# Mutating a nanobody against a Rieske domain-containing protein

The target is a Rieske domain-containing protein from Canalipalpata.

Target sequence: MATEQWQHIGSEETLKTKPCNRLHAEDDKRYDLVLVYVRGQFYAMEAWCSHAGGPLFKGDIEDFNGRPHIQCPWHGYLFDAETGKNQLGIKQEMFPTKVENGQVYVQYRCALCTSPFPKS

Starting nanobody, numbered sequentially rather than by an antibody scheme: EVQLVESGGGLVQAGGSLRLSCVASGITISDDRLAWYRQPPGNERDWVATIEDGRTHYADSVKGRFTVSRDNAKNTLYLQMNSLEPEDTATYYCWDLDYDIWGQGTLVTVSS

The two are predicted to dock like this:
């Protein structure tokens, strides 16, 4: 059985300066993630809104019911930034993150980068 | 060198029509997810329309008036804008969502 590896993203110091960073996926653009920094922690979420595929990394972080949510900029759906859950029952998949020696990692199927991979 | 170049903007009276073009060079965009955005004067960029695998999506404010399409033989994305209103005044940008490439924009001014 293949085990997904920890993918190196970048330095904690740089990545925490923005609430959302797009993580481009090496394999397929549909696998892109958004790296969210809220309440002192990093979270990794599917980048494309489950409703119509809108770019969550271009959304705002809004307070909803005392919890941070990312708002899709196309139709306004709110997803809990820490769990991926939406009030209406749709959900964004979340992926493990860790910080080691000032560097951020995400456990994922393929390499991730804050810059686009070249088109193959 | 990879570029997206928009054209077709200009001054038009309310009720008129324009067709915008976005020509790609250095990259083939036929299979990419592509979008139009616009930036009204003094405001942020707003989503207008997206095309992916023949499926199209539109912002509510333009639905029924604007049509996004592409011509793969010409490596070009189009936006047909009909029944233009003064609130459509903006710089229009094309965006390749998959590779995060933006054009430089084309200005559309709709006068009353």
């Amino acid at each position: 059985m293949a085990t997904e590896q920890w993918q190196h993203i970048g330095s904690e110091e740089t990545l925490k300066t923005k609430p959302c960073n797009r993580l481009h996926a090496e394999d397929d653009k549909r696998y892109d993630l958004v790296l969210v920094y809220v309440r002192g922690q990093f979270y990794a979420m599917e980048a494309w809104c489950s409703h119509a595929g809108g770019p969550l990394f271009k959304g705002d972080i809004e307070d909803f019911n005392g919890r941070p949510h990312i708002q899709c900029p196309w139709h306004g759906y709110l997803f809990d930034a820490e769990t991926g859950k939406n009030q209406l029952g749709i959900k964004q998949e979340m992926f493990p993150t860790k910080v080691e020696n000032g560097q951020v990692y995400v456990q994922y199927r393929c390499a991730l980068c804050t810059s686009p991979f070249p088109k193959s | 060198e990879v570029q997206l170049v928009e054209s077709g903007g200009g001054l038009v009276q309310a009720g008129g029509s324009l067709r915008l073009s976005c020509v790609a060079s250095g990259i083939t965009i036929s299979d990419d997810r592509l979008a139009w955005y616009r930036q009204p004067p003094g405001n942020e960029r707003d989503w207008v329309a997206t095309i992916e695998d023949g499926r199209t999506h539109y912002a509510d404010s333009v639905k029924g008036r604007f049509t996004v399409s592409r011509d793969n033989a010409k490596n070009t994305l189009y936006l047909q804008m009909n029944s233009l209103e003064p609130e459509d005044t903006a710089t229009y940008y094309c965006w390749d969502l998959d590779y995060d490439i933006w054009g430089q924009g084309t200005l559309v001014t709709v006068s009353s």

All structures and binding effects described here are computed predictions, not measurements.

## CDR1 and CDR2

The predicted effect of Arg33Leu on binding, judged against the starting design, is a reduction. In CDR1 of the binder, Arg33 only grazes the target's Trp48 and Gly53, yet with leucine there the nanobody cannot be placed reliably on the target. Leucine is shorter and uncharged, and its side chain cannot donate hydrogen bonds, so arginine's reach or polar tip may matter more than its light contact suggests. The starting design remains the incumbent, the best design so far and the base for each new variant.

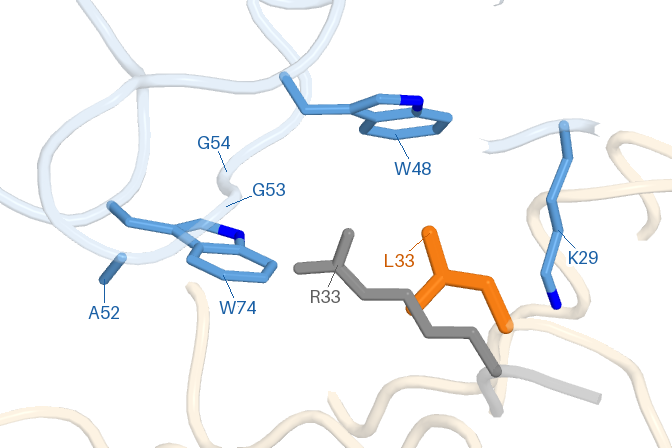
Arg33Leu near target residues including Trp48, Gly53 and Trp74, with the old side chain in gray, the new one in orange and the target's residues in blue. Dashes in these pictures mark polar contacts in a single prediction; the text counts only contacts that most of the models share.

Following Asp32Asn and Thr50Arg together, the complex shows severely impaired predicted binding. In the incumbent, Asp32 of CDR1 forms a salt bridge with the target's Lys119, and Thr50 of CDR2 rests against the target's Trp74. The variant has no dependable bound arrangement. Removing the charge opposite the lysine could be responsible, as could putting a long cation beside the tryptophan. The two cannot be separated here, and neither mutation is kept.

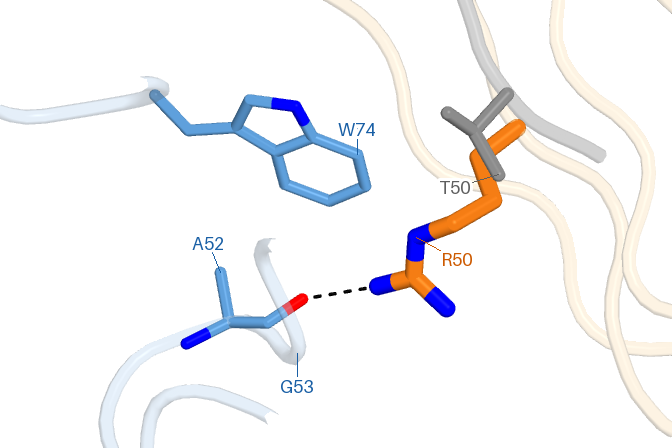
Thr50Arg beside the target's Ala52, Gly53 and Trp74.

For the Asp31Pro variant, the interface is predicted to bind far worse. The binder's Asp31 has no lasting contact with the target, so contacts do not explain why the modelled placement becomes uncertain. Proline restricts the backbone and may distort CDR1 just ahead of Asp32 and Arg33. Aspartate stays.

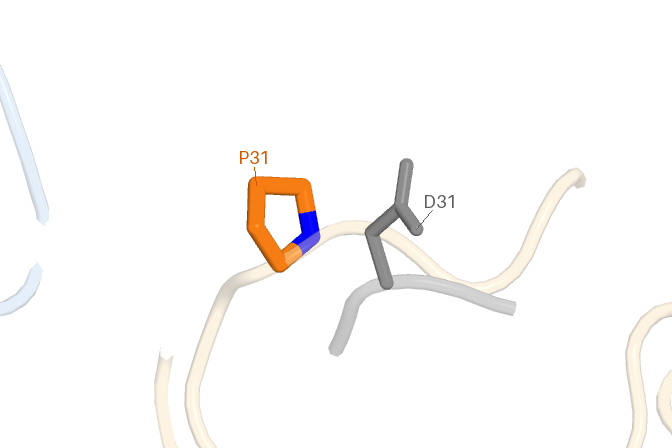
Asp31Pro, with no target residue close enough to be drawn.

## Around the target's Lys119

The prediction for Tyr99Glu gives its effect on binding as strongly unfavorable. Tyr99 of CDR3 lies against the target's Lys119. Glutamate might seem a natural partner for a lysine, but no well-defined complex emerges with it. A plausible reading is that this position needs a broad ring for the lysine to lie along more than it needs an opposite charge. The incumbent keeps its tyrosine.

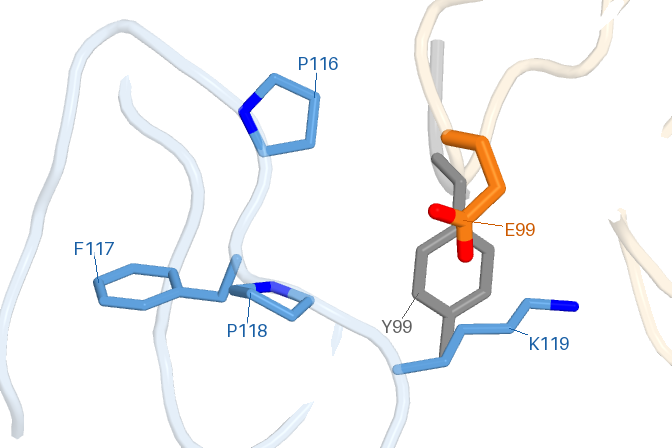
Tyr99Glu beside the target's Pro116, Phe117, Pro118 and Lys119.

The Thr28Ser variant is about the same as the incumbent in predicted binding. Both residues at this CDR1 position make a backbone hydrogen bond to the target's Lys119. That bond does not use threonine's methyl group, which probably explains why removing it matters so little. With no gain, Thr28 stays.

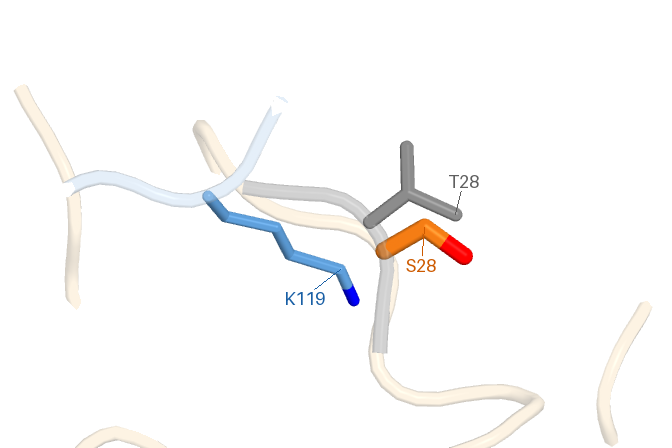
Thr28Ser next to the target's Lys119.

## Opposite the target's Trp74

The binder with Thr50Pro is expected to underperform the incumbent by a wide margin. Threonine here touches the target's Trp74, whereas the proline variant finds no reliable docking position. Proline lacks the backbone amide hydrogen that a strand uses to pair with its neighbor, so it may disturb the start of CDR2. It is not carried forward.

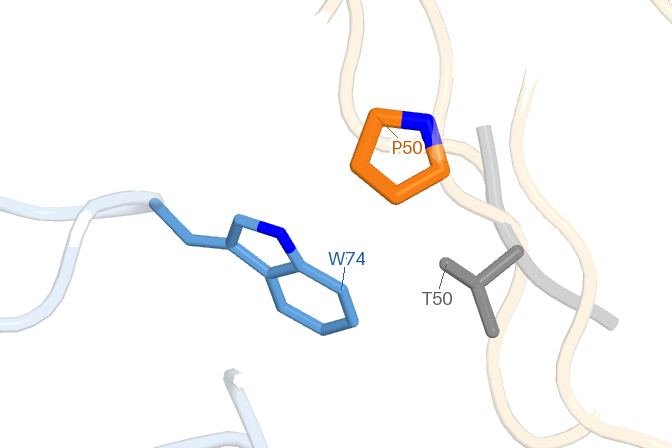
Thr50Pro next to the target's Trp74.

## CDR3 near the target's Arg22 and Lys29

The computed effect of Asp98Thr, judged against the incumbent, is a reduction in binding. Asp98 of CDR3 leans on the target's Lys29, and with threonine the bound geometry becomes uncertain. Although no salt bridge is modelled, aspartate may benefit from the nearby positive charge, and a small, branched threonine may offer little in exchange. The incumbent is unchanged.

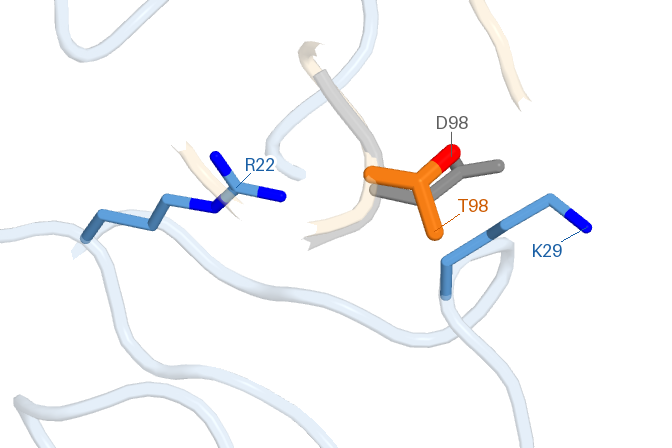
Asp98Thr beside the target's Arg22 and Lys29.

Following Ile27Asp and Asp98Tyr together, the complex shows improved predicted binding. In CDR1, Asp27 keeps the contact that isoleucine has with the target's Lys119 and adds a salt bridge to it. In CDR3, Tyr98 still meets the target's Lys29, but also reaches Trp48 and makes a backbone hydrogen bond to Arg22. Elsewhere, the binder's Tyr58 gains a backbone hydrogen bond to the target's His75. Both the charge pairing and the larger aromatic surface could help, so neither mutation takes the credit alone. This variant becomes the incumbent.

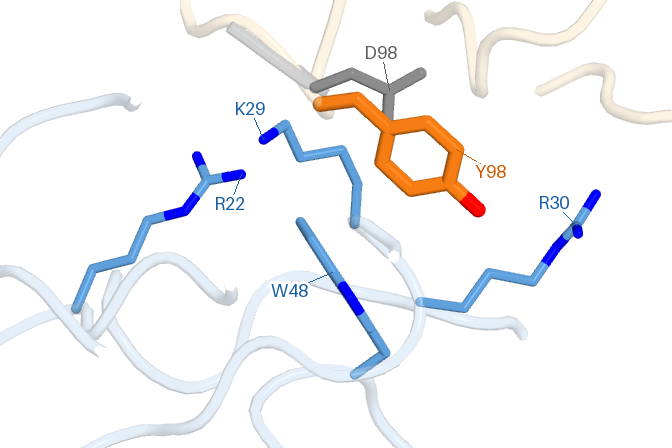
Asp98Tyr among the target's Arg22, Lys29, Arg30 and Trp48.

For the Tyr98Ser variant, the modelled interface binds worse than that of the new incumbent. Serine preserves the backbone hydrogen bond to the target's Arg22 and the contact with Lys29, but no longer touches Trp48. This suggests that the tyrosine ring contributes by reaching across to the target's tryptophan. Tyr98 is retained.

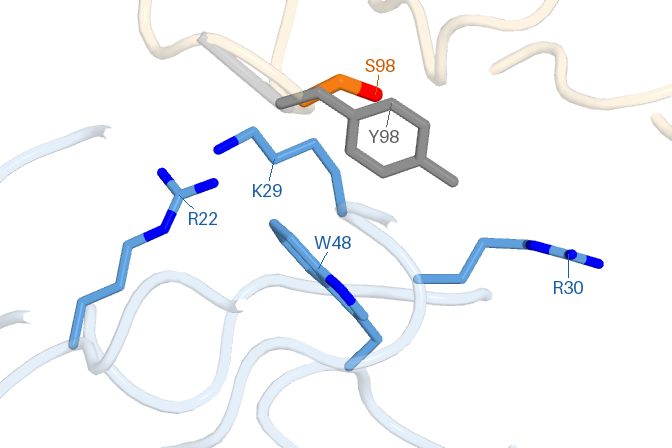
Tyr98Ser among the target's Arg22, Lys29, Arg30 and Trp48.

For Tyr98Pro combined with Asp100Gly, the computed effect on binding is strongly unfavorable. In the incumbent's CDR3, Tyr98 engages the target's Arg22, Lys29 and Trp48, while Asp100 only brushes that same arginine. The variant cannot be positioned with confidence. Proline removes the aromatic ring and constrains the backbone, while glycine removes a charge and loosens the loop. Either could upset CDR3, and both are dropped.

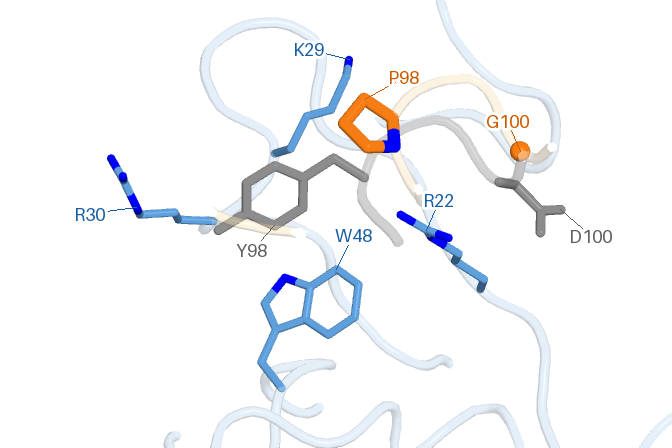
Tyr98Pro and Asp100Gly laid onto the earlier design's pose, with the target's Arg22, Lys29, Arg30 and Trp48.

## Around the target's Trp48

The Arg33Tyr variant is predicted to be a much weaker binder than the incumbent. By this stage the binder's Arg33 sits against the target's Trp48 and Gly53 and hydrogen-bonds to the backbone of that glycine. Tyrosine touches the target's Lys29 and Trp48 but loses Gly53, and the nanobody shifts.

In the new position, binder His57 meets target Trp74, and binder Asp100 forms a salt bridge with target Lys58. However, the binder's Thr28, Leu97 and Tyr98 lose their respective contacts with the target's Lys119, Trp74 and Trp48. Arginine's bond to the target backbone may therefore help align the wider interface. Arg33 stays.

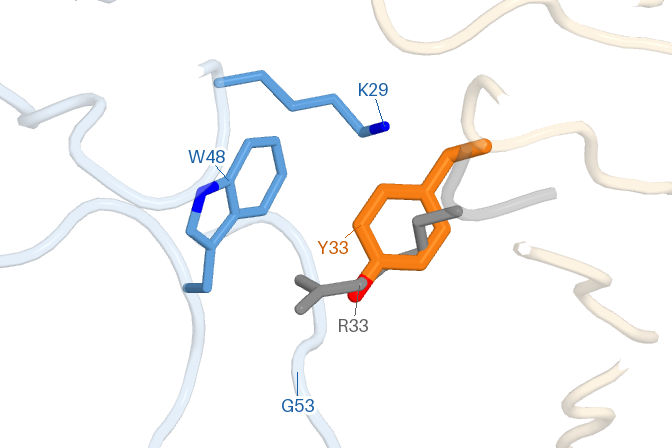
Arg33Tyr beside the target's Lys29, Trp48 and Gly53.

The binder with Leu97Met is predicted to outbind the incumbent. At this CDR3 position, both residues make a backbone hydrogen bond to the target's Arg22 and nestle against its Trp48 and Trp74, so the contact partners alone do not explain the gain. Methionine is unbranched and flexible, with a polarizable sulfur, and may fit the tryptophan rings more closely. Met97 is carried forward in the new incumbent.

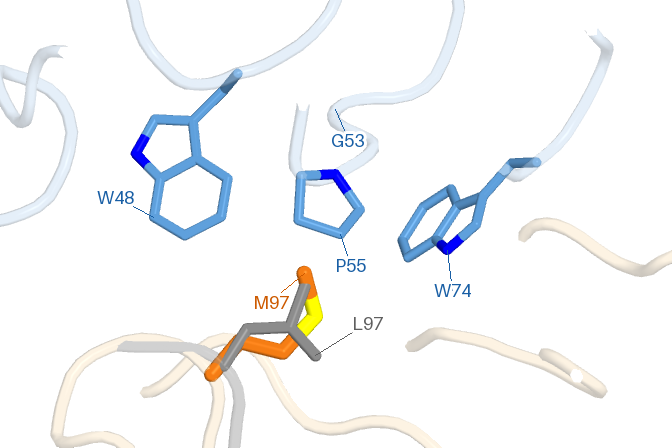
Leu97Met among the target's Trp48, Gly53, Pro55 and Trp74.

The predicted effect of Tyr58Lys with Met97Tyr, judged against the incumbent, is a large reduction in binding. Beforehand, Tyr58 of CDR2 makes a backbone hydrogen bond to the target's His75, and the binder's Met97 contacts the target's Arg22, Trp48 and Trp74. Afterward there is no trustworthy model of the complex. A rigid tyrosine may be too bulky where leucine and methionine fit, or lysine may unsettle CDR2. The cause stays unresolved, and neither mutation is kept.

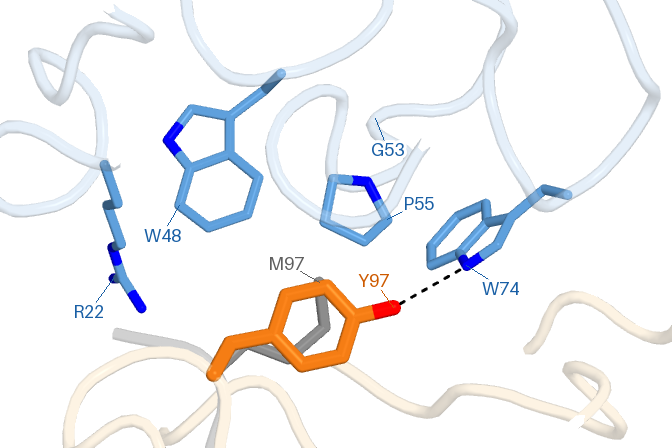
Met97Tyr among the target's Arg22, Trp48, Gly53, Pro55 and Trp74.

Following Tyr98Glu, the complex shows greatly impaired computed binding. Glutamate stays against the target's Lys29 but loses both the contact with Trp48 and the backbone hydrogen bond to Arg22. A new salt bridge between binder Glu52 and target Arg30 does not make up the difference. Serine at this position keeps the backbone bond, which may be why its penalty is milder. Nearby positive charges seem insufficient reason to trade the ring for an acid, and Tyr98 remains.

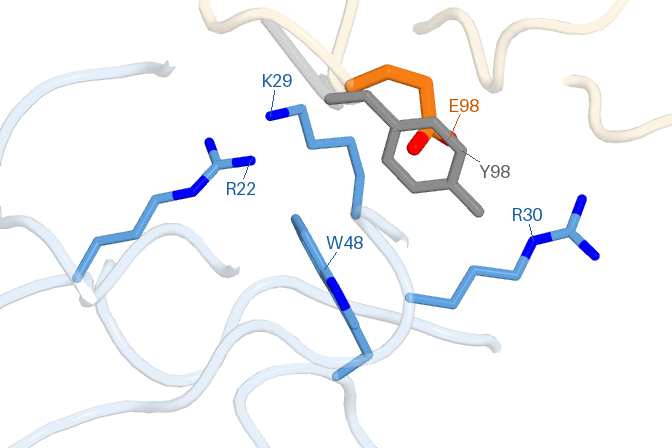
Tyr98Glu among the target's Arg22, Lys29, Arg30 and Trp48.

## The target's Ala52, Gly53 and Trp74

For the variant with Glu52Gln and His57Leu, both in CDR2, the interface is expected to bind far worse. The binder's Glu52 has only a glancing contact with the target's Arg30, and glutamine holds no steady contact at all. At binder position 57, histidine rests on the target's Ala52, whereas leucine lies against its Trp74. The binder's Arg33 also loses contact with the target's Trp48, so part of the cost may be indirect. This pair alone cannot show which mutation is responsible, and both are discarded.

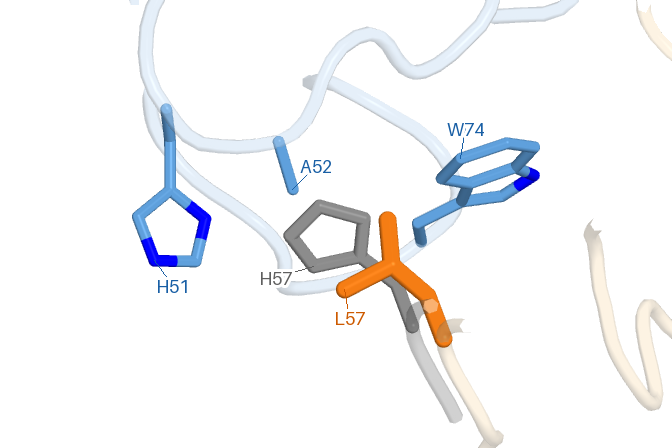
His57Leu beside the target's His51, Ala52 and Trp74.

The prediction for Thr50Met gives its effect on binding as favorable. Threonine and methionine both contact the target's Trp74 from CDR2, so no new partner accounts for the gain. The longer, nonpolar side chain may cover the indole ring better, without proline's backbone constraint or arginine's charge. The earlier losses involving this position evidently do not mean that it must be threonine. The Met50 variant becomes the incumbent.

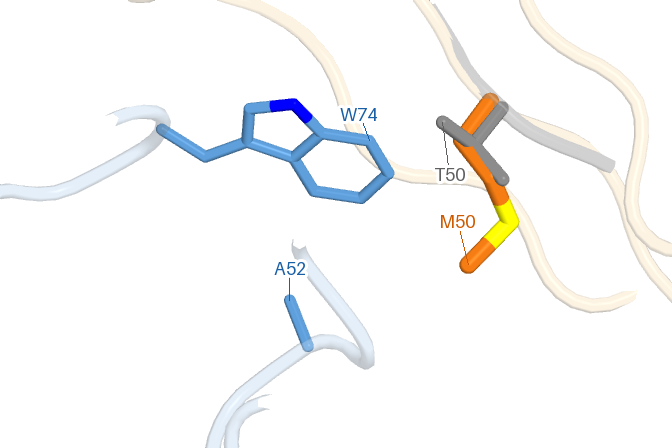
Thr50Met beside the target's Ala52 and Trp74.

The Arg33Ser variant is computed to be a far weaker binder than this incumbent. The binder's arginine lies along the target's Trp48 and Gly53 and hydrogen-bonds to the glycine backbone, while the serine variant yields no settled complex. Serine can donate a hydrogen bond too, but is probably too short to reach the same partner or cover the tryptophan. Arg33 is kept.

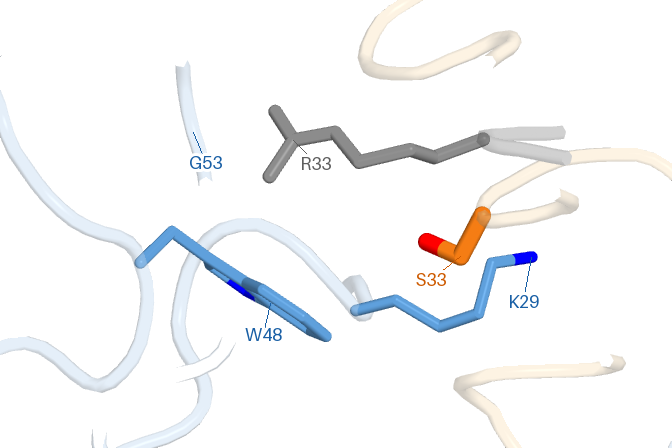
Arg33Ser beside the target's Lys29, Trp48 and Gly53.

The binder with His57Leu alone is predicted to fall far short of the incumbent. Leucine keeps histidine's contact with the target's Ala52 and adds one with Trp74. However, binder Arg33 again parts from target Trp48, and binder Tyr58 loses its backbone hydrogen bond to target His75. The mutation is thus costly even without Glu52Gln, perhaps because settling against the tryptophan pulls neighboring contacts out of line. His57 stays.

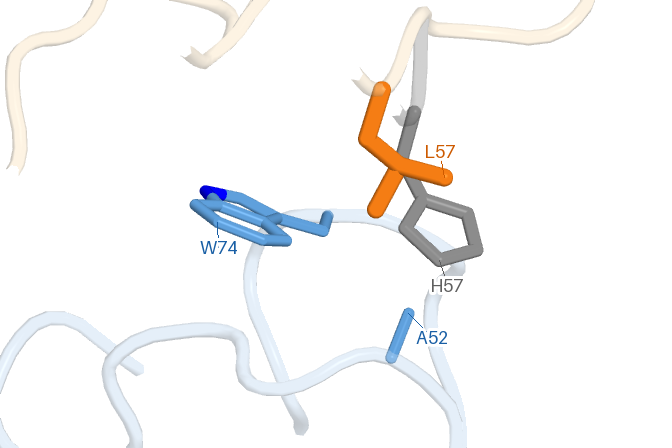
His57Leu beside the target's Ala52 and Trp74.

The modelled effect of Arg33Ala, judged against the incumbent, is a large reduction in binding. Alanine makes no persistent contact with the target, giving up arginine's packing against Trp48 and Gly53 along with the hydrogen bond to the glycine backbone. Taken with the leucine, tyrosine and serine variants, this suggests that the position needs a long, flexible side chain ending in a hydrogen-bond donor. The incumbent stands.

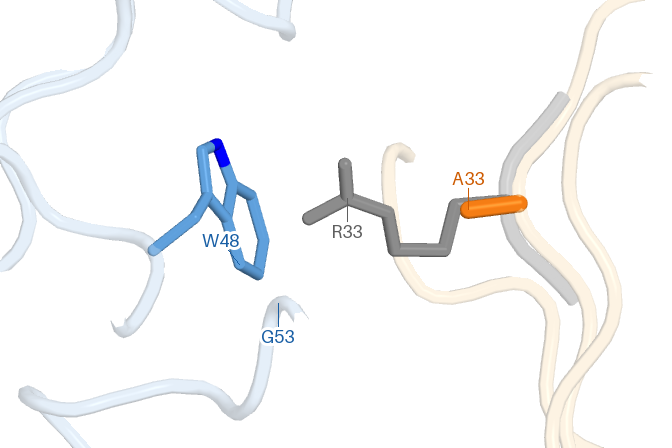
Arg33Ala beside the target's Trp48 and Gly53.

## The whole interface

The best design overall carries Ile27Asp, Thr50Met, Leu97Met and Asp98Tyr. Its predicted binding is far better than that of the starting nanobody, and its interface is modelled with confidence.

Final sequence: EVQLVESGGGLVQAGGSLRLSCVASGDTISDDRLAWYRQPPGNERDWVAMIEDGRTHYADSVKGRFTVSRDNAKNTLYLQMNSLEPEDTATYYCWDMYYDIWGQGTLVTVSS

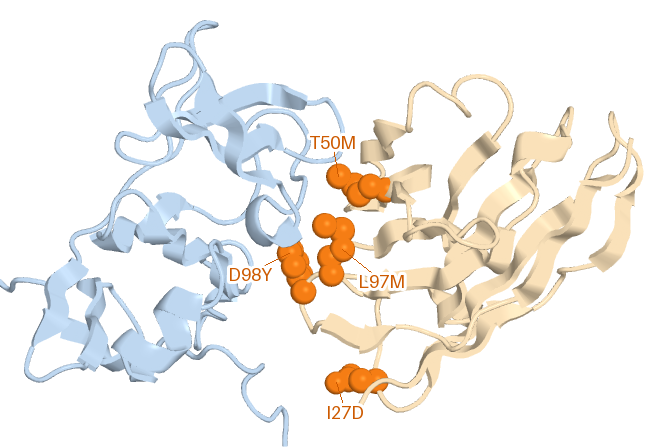
The whole final complex, with the target in pale blue, the binder in pale orange and the side chains that differ from the start as orange spheres.

The predictions favor a binder that covers the target's Trp48 and Trp74 with flexible nonpolar side chains and surrounds them with aromatic ones. Methionine is preferred at binder position 50, against target Trp74, and at 97, against both tryptophans and Pro55. Tyrosine is preferred at 98, where it spans the target's Lys29 and Trp48. Binder residues 97 and 98 also make backbone hydrogen bonds to the target's Arg22.

The models favor keeping the binder's Arg33 against target Trp48 and Gly53, and its His57 against target Ala52, next to the backbone bond from binder Tyr58 to target His75. The binder's framework contributes too: Tyr37 hydrogen-bonds to target Trp74, and Trp47 lies against target Trp74 and His75. Trp95 of CDR3 covers the target's Pro55, Phe57 and Lys58. No variant tests binder positions 37, 47 or 95, so their importance is inferred from contacts alone.

Near the target's Lys119, the predictions favor tyrosine at binder position 99, which in the final model also touches target Lys29. The binder's Asp27 is supported only in combination with Tyr98. It still touches the target's Lys119 in the final model, but the salt bridge no longer appears.

The predictions argue against replacing the binder's Tyr98 or Tyr99 with glutamate merely because a lysine is close, against shortening Arg33 or swapping it for a ring, and against leucine at 57. Every variant that introduces proline also fares much worse, although at 98 it comes with a second mutation. On this target, a new contact appears worth having when it leaves the packing around Trp48 and the backbone hydrogen bonds to Arg22, Gly53 and His75 in place.